The surface this nanobody covers is a patch of strands bordered by loops and a short helix. The strands supply aromatic and aliphatic side chains, while the border offers prolines, glutamates and exposed backbone groups. The target is a DUF6881 domain-containing protein from Pseudomonadota, and the sequence shown may be one domain of it.

Target sequence: MSSYIYSKWHNSPENYPVEFYSELNNDRFETRKVEIFKDGSLGFASQKASSKTTKLGIAAVPPLNEIANQAEFDIKTITPQQFEAKWKEATEK

Starting nanobody: QLQLVESGGGLVQAGGSMRLSCAASRNTIDLFMGWHRQAPGKQRELVAKIVDGIASYADSVKGRFTISRDNTKNTVYLQMNSLKVEDTAVYYCAAIDAEVFRAYWGQGTQVTVSS

The predicted pose of the binder on its target:
């Protein structure tokens, strides 16, 4: 069963994402991802297709509490519907 | 599995210069490196970061501080010039692995600027 998370990277460098919407499998590897950049543009990645600069990570995403304890990131669980809405926005143009 | 060790802090007179070093225990080429500081009673603040050879700075240190990186030595530097009493703080090196949302921190080095 997939899980869905939202992450924010405070002080991300210029031209790097500020926000992430991620679909994770049971082993916590990314299966789909949407990245949001400072200018509001979107990148996406999946096994089948990706935008030019966005890729799925090759490492498992840590448990939420490990990420949440760090001032550099905000993180929360989101619903599948929240993820799908963002995915649709990123992939349908 | 990443250790960061800061060095080079100490006491310096206002107007003086000091160079901090941050030695990493392994290659950090894929990590986002930066310096933060925390003054007594204040929140920790980003001072400088370097990405793909491009440095950026907090407004309060712009023109006075310079971050640089030597990947062959796994070391990041902070050159601090024209130091002010308000620069007094513990300075921390940080490495960010954004792929897995993980930050690594050194234990910090004290910089004290006397008038």

All structures here are modeled, and every verdict on binding is a prediction drawn from them, not a measurement. Residues are numbered sequentially along each chain, without an antibody numbering scheme. Each variant is made from and compared with the parent sequence, the best design so far, which changes only when a variant outranks it.

We begin with S56E in CDR2, where the serine has no steady contact with the target. The variant ranks higher and becomes the parent sequence. The glutamate hydrogen bonds to the backbone of target E14, so its extra reach probably outweighs the cost of approaching another acidic residue.

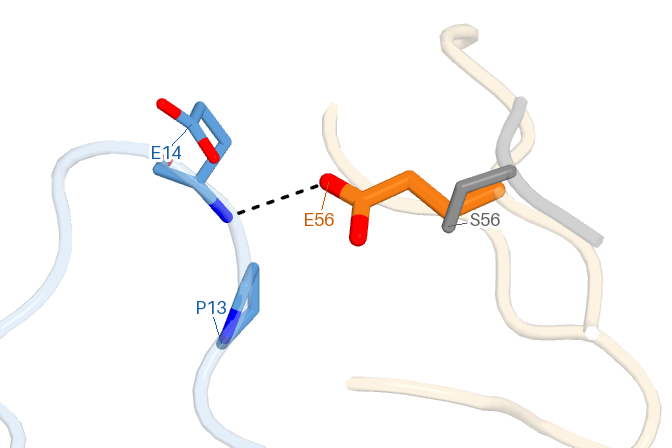
S56E beside target P13 and E14, with the old side chain in gray, the new one in orange and target residues in blue. Here and below, any dashes link polar atoms that lie close in one sampled model; a bond that most other predictions lack is treated as absent in the text.

F101I alters a CDR3 phenylalanine whose ring lies among target I5, S7, F20, V61, F73 and I75, and whose backbone hydrogen bonds to target Q70. Predicted affinity falls sharply. The nanobody can no longer be placed with confidence. Isoleucine is also hydrophobic, but its shorter, branched shape presumably cannot fill a pocket that suits a flat ring.

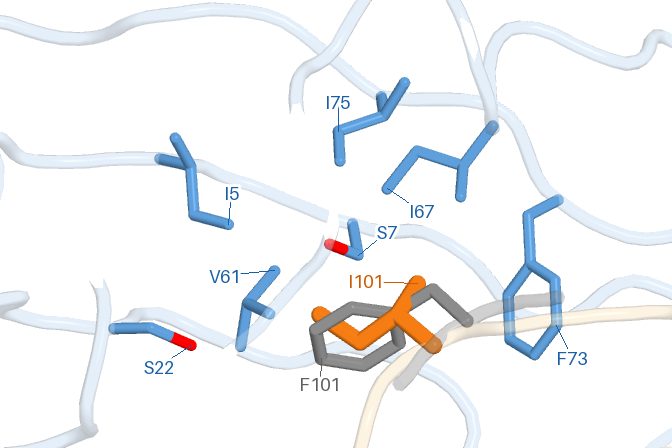
F101I among target I5, S7, V61, F73 and I75.

In CDR3, A103Q lengthens an alanine that bonds through its backbone to target Q70. The ranking is about the same. Glutamine keeps that bond, rests against target E72 and hydrogen bonds to its backbone. These additions may only repay the cost of ordering a flexible side chain and removing its water.

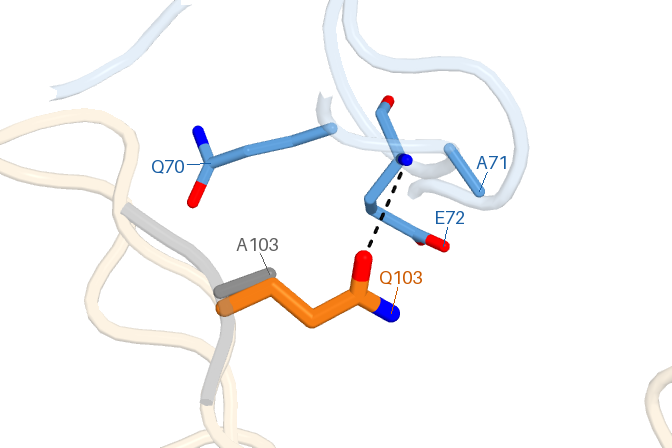
A103Q with target Q70, A71 and E72.

K49N replaces a CDR2 lysine that hydrogen bonds to the backbone of target N11 and S12. The result is a predicted gain, and N49 joins E56 in the parent sequence. Asparagine only grazes target N11 and P13, but binder E56 now packs against target P13 and E14. Removing a long, charged side chain may let CDR2 settle against this loop, even at the price of hydrogen bonds.

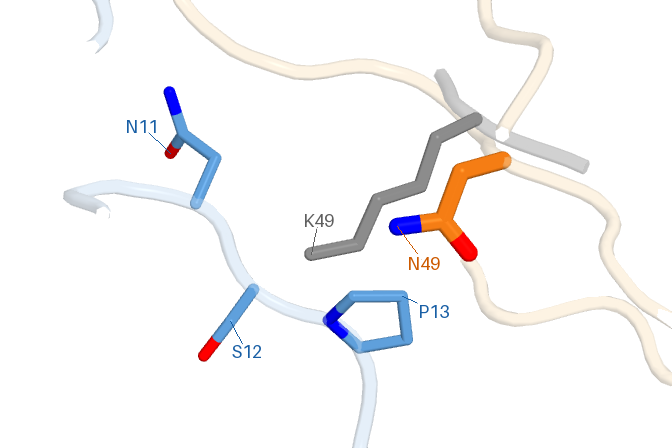
K49N next to target N11, S12 and P13.

E56Y exchanges the glutamate that lies against target P13 and E14 and bonds to the E14 backbone, close to that residue's negative charge. This variant is predicted to bind more weakly. Tyrosine keeps the same kinds of contact and removes the charge repulsion, so the contacts do not explain the loss.

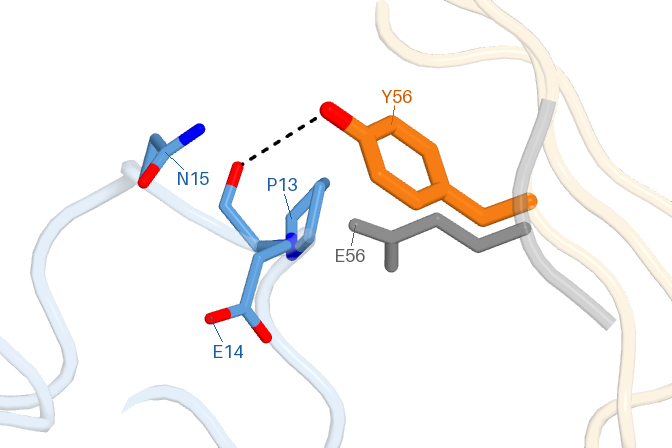
E56Y near target P13, E14 and N15.

The next variant pairs N49F with I96V. The asparagine skims target N11 and P13, while the CDR3 isoleucine sits against target W9, E72 and F73. Together they bring a large predicted loss. Phenylalanine reaches target P13, and valine retains the isoleucine's partners. The ring may be too bulky or the valine too small, but the pair does not tell us which mutation is responsible.

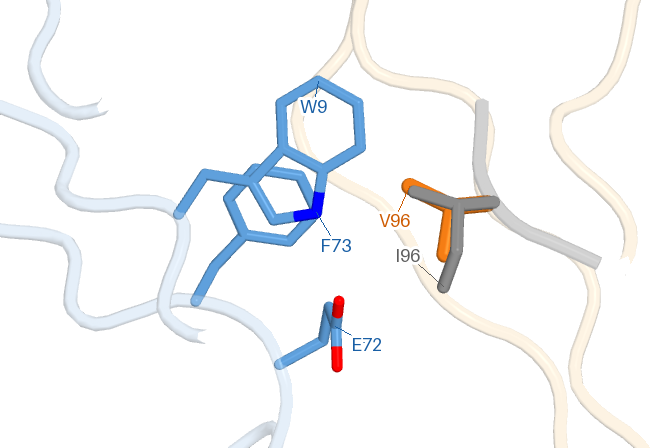
I96V with target W9, E72 and F73.

I96R changes only the isoleucine, again at its contact with target W9, E72 and F73. The variant ranks far lower. Arginine forms a salt bridge with target E72 and still touches F73, as binder A103 now does, but it has no packing against target W9. A salt bridge seems a poor exchange for nonpolar contact with that tryptophan.

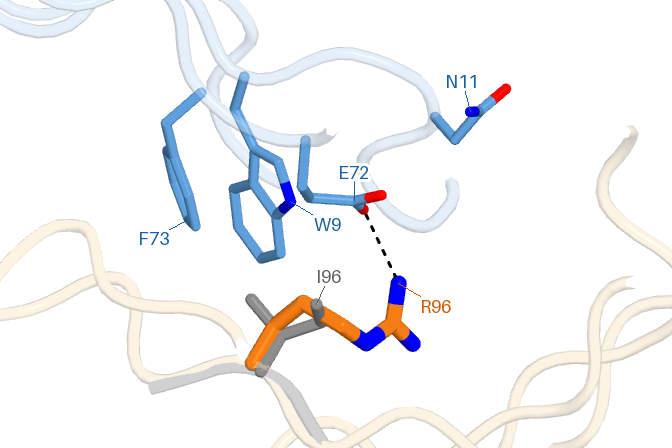
I96R among target W9, N11, E72 and F73.

V100I adds a carbon to a CDR3 valine that rests on target P62. Predicted affinity hardly moves, and the parent sequence keeps valine. Isoleucine touches the same proline, while binder E99 loses its contacts with target G57, I58 and A59. The larger side chain appears to be tolerated without finding new partners here.

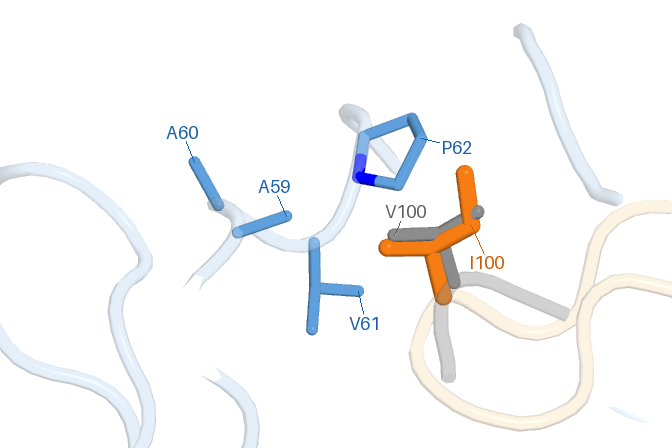
V100I beside target A59, A60, V61 and P62.

E99W and F101T come together in CDR3. The glutamate touches target G57 and hydrogen bonds to the backbone of I58 and A59, while the phenylalanine fills the pocket around target F20 and F73. Predicted binding is much weaker, and no reliable arrangement of the complex emerges. Given F101I, losing the ring could be enough, although the tryptophan's share is unknown.

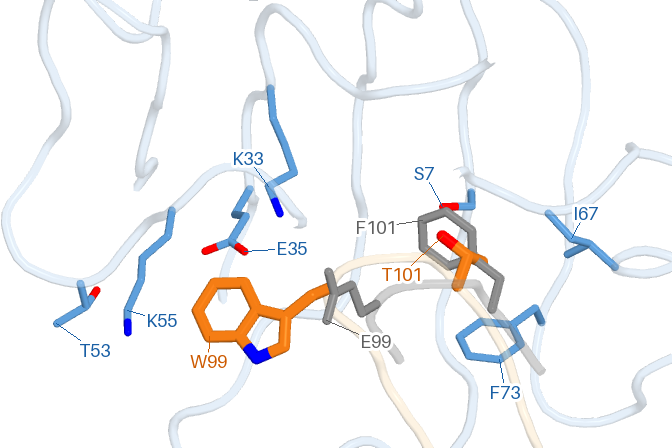
E99W and F101T with target S7, K33, E35, K55, I67 and F73.

Back in CDR2, D52Y replaces an aspartate that hydrogen bonds to target Y16. The predicted loss is large. The new tyrosine makes only glancing contact with Y16. Elsewhere, binder V100, A103 and W105 gain packing, while binder E99 loses its bond to target A59 and binder F101 loses touch with target I75. A compact hydrogen bond acceptor likely suits this spot better than a bulky ring.

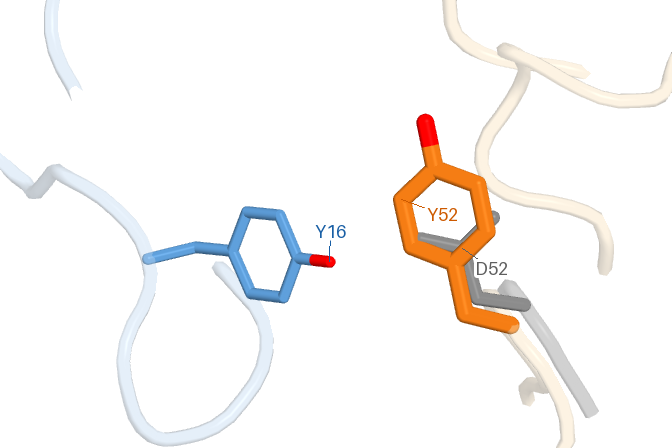
D52Y next to target Y16.

R102P affects a CDR3 arginine that lies on target P62 and forms a salt bridge with target E66. The variant ranks much lower, with no dependable model of how it binds. Proline restricts the backbone and lacks an amide hydrogen, so it may distort the loop right beside binder F101.

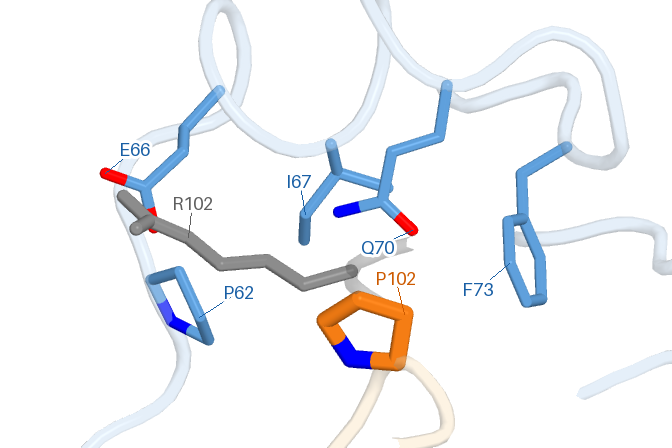
R102P near target P62, E66, I67, Q70 and F73.

Combining F101T with R102S changes both the ring in the target's pocket and the arginine that meets target P62 and E66. Predicted affinity falls steeply. Again the placement is too uncertain to read contacts from. The missing ring is a plausible cause, but these two mutations are not separated.

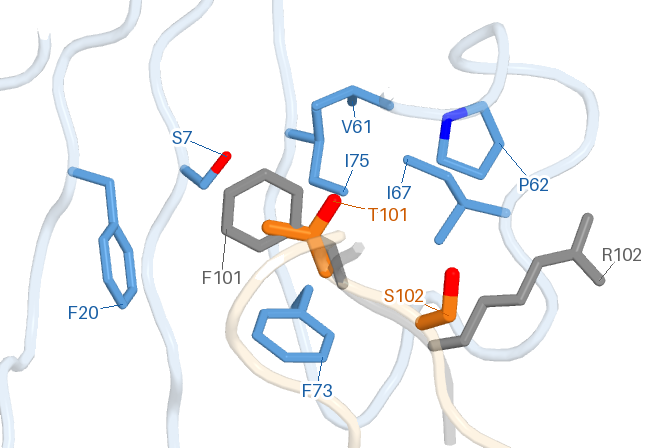
F101T and R102S among target S7, F20, V61, P62, F73 and I75.

F101H puts histidine where phenylalanine contacts target I5, S7, F20, V61, F73 and I75. It ranks about level with the parent sequence. Histidine still packs against target S7, F20, F73 and I75, keeps the backbone bond to Q70 and adds a hydrogen bond to S7. Binder V100 and W105 also pick up contacts. Set beside F101I, this suggests that a flat aromatic shape matters more here than hydrophobicity alone.

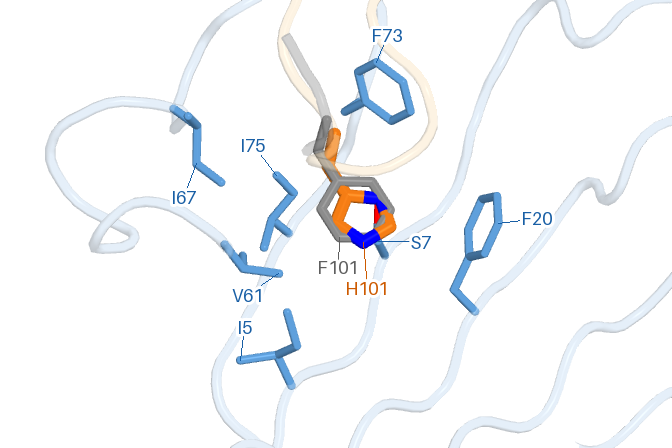
F101H among target I5, S7, F20, V61, F73 and I75.

N49M revisits the asparagine that lightly brushes target N11 and P13. Predicted binding is essentially unchanged. Methionine packs against target P13 and binder V100 reaches target A59, but binder V51 gives up its own contact with P13. One contact may simply be traded for another.

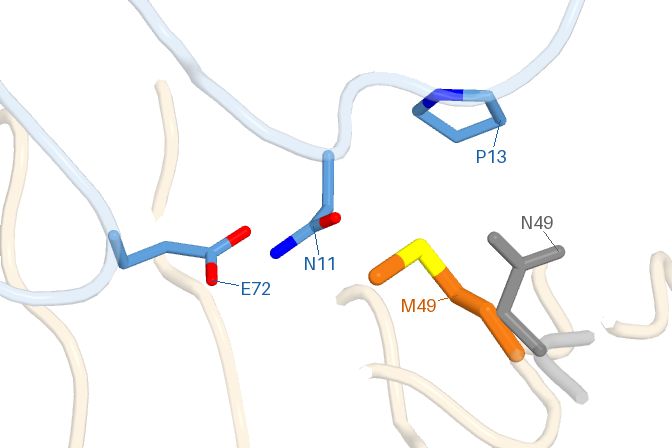
N49M with target N11, P13 and E72.

With R102T, threonine takes the place of the arginine that touches target P62 and pairs with E66. There is no clear predicted gain or loss. Threonine scarcely reaches target P62 and F73, and the hydrogen bonds from binder E99 to target A59 and from binder F101 to target Q70 disappear. The salt bridge thus looks dispensable, which supports a backbone explanation for R102P.

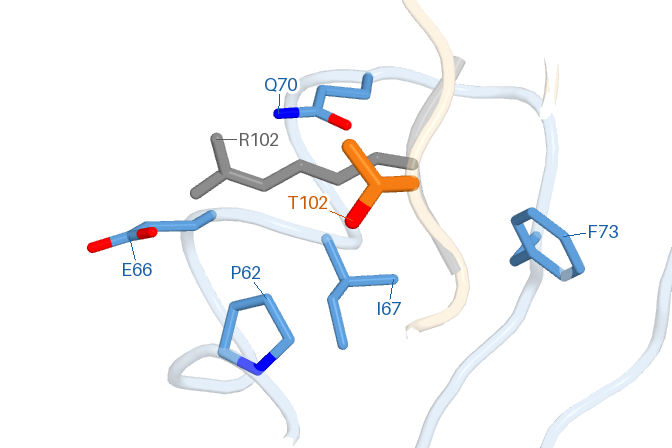
R102T near target P62, E66, I67, Q70 and F73.

R102Y swaps the same arginine, with its contacts to target P62 and E66, for an aromatic residue. Predicted affinity holds steady. Tyrosine leans on target I67 and Q70 instead. This position apparently accepts quite different side chains, provided the backbone can keep its shape.

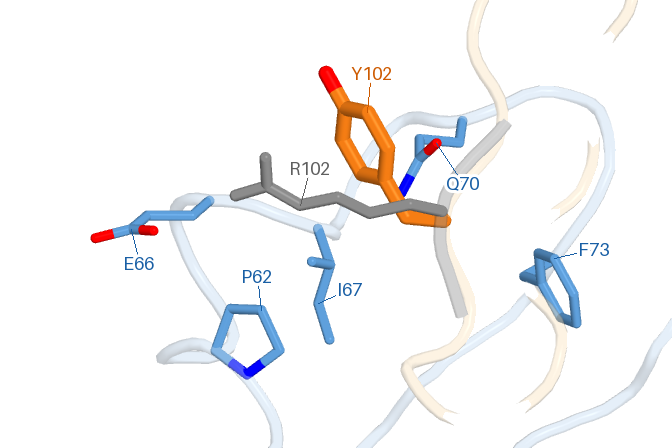
R102Y beside target P62, E66, I67, Q70 and F73.

E56F places phenylalanine where glutamate touches target P13 and E14 and bonds to the E14 backbone. The variant is predicted to bind far more weakly. The ring makes no steady contact with the target, although binder A103 and W105 gain packing against target E72. Tyrosine keeps the hydrogen bond and loses less, while serine lacks it and also trails glutamate, so a polar group that reaches this backbone seems valuable.

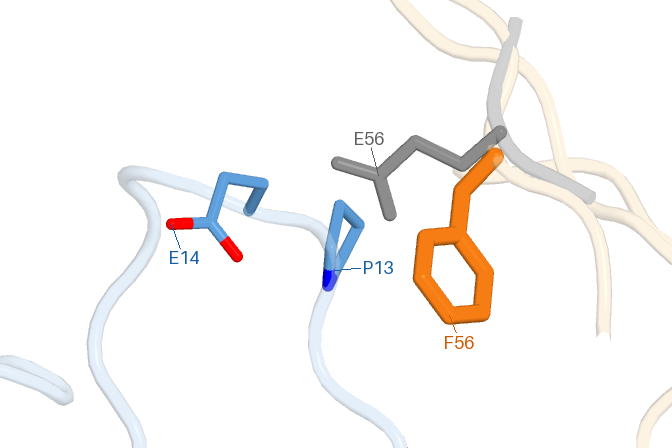
E56F with target P13 and E14.

V51F and E99F introduce a ring into CDR2 and another into CDR3. The valine contacts target P13 and Y16, and the glutamate meets target G57 and the backbone of I58 and A59. This variant ranks lower. Binder F51 keeps only target Y16, and binder F99 lies along target K55, L56 and G57. Binder A103 and W105 gain contacts with target E72, but binder L46, D52 and F101 lose theirs with target N11, Y16 and I75, respectively. The added bulk may shift the whole interface, with neither mutation isolated as the cause.

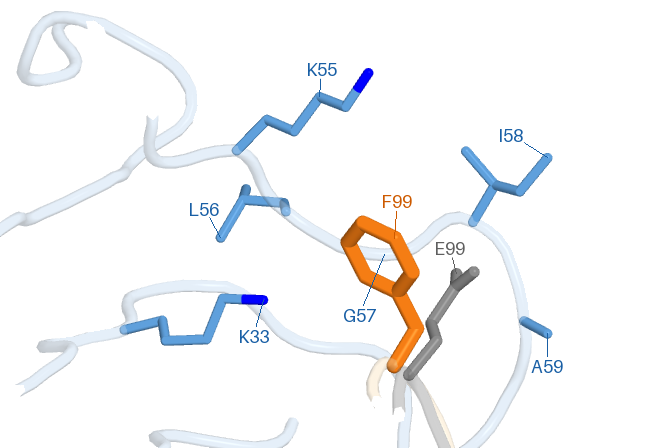
E99F along target K55, L56, G57, I58 and A59.

N49I with V100I puts isoleucine in place of both the asparagine near target N11 and P13 and the valine on target P62. Predicted affinity rises, and both mutations are carried forward. Binder I49 packs against target P13, while binder I100 spreads across target A59, V61 and P62. Binder V51 loses target P13, and binder E99 loses target G57 and I58. Better nonpolar packing at the two prolines is a plausible reason. Since V100I alone is neutral, N49I appears to contribute, but whether it needs its partner is untested.

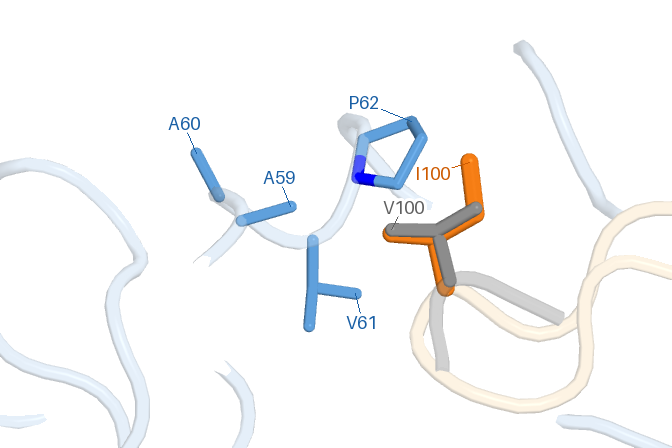
V100I with target A59, A60, V61 and P62.

This last variant is the best overall. It carries K49I, S56E and V100I relative to the starting nanobody, ranks far higher than that design, and has a confidently modeled interface.

Final nanobody: QLQLVESGGGLVQAGGSMRLSCAASRNTIDLFMGWHRQAPGKQRELVAIIVDGIAEYADSVKGRFTISRDNTKNTVYLQMNSLKVEDTAVYYCAAIDAEIFRAYWGQGTQVTVSS

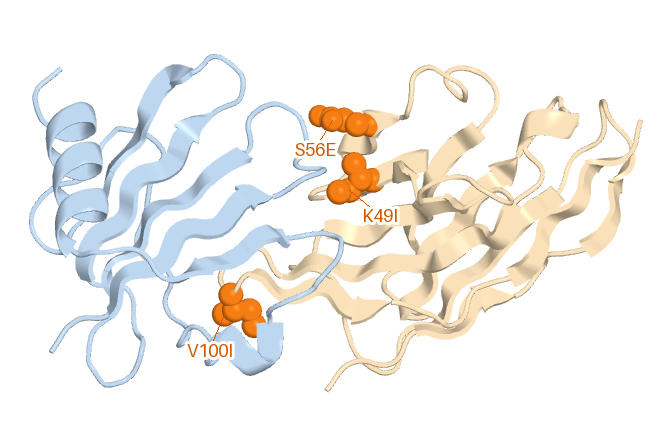
The final complex, with the target in pale blue, the binder in pale orange and side chains that differ from the start as orange spheres.

For this target, the predictions favor a binder whose CDR3 covers the strands. Binder position 101 needs a flat ring, phenylalanine or histidine, in the pocket around target S7, F20, F73 and I75. Isoleucine is preferred at 96, where it joins binder F32 and A98 against target W9. At the border, the models favor isoleucines together at binder 49 and 100, against target P13 and P62, and glutamate at binder 56, reaching the backbone of target E14. Aspartate is preferred to tyrosine at binder 52, although its bond to target Y16 is not among the final design's contacts.

Binder positions 102 and 103 allow more freedom, with threonine or tyrosine tolerated at the first and glutamine at the second. The predictions argue against a branched, nonaromatic residue at 101, proline at 102, arginine at 96, lysine at 49 and aromatic rings at 52 or 56. Throughout, they favor side chains that fit the local shape, and an added hydrogen bond or salt bridge does not by itself bring a predicted gain.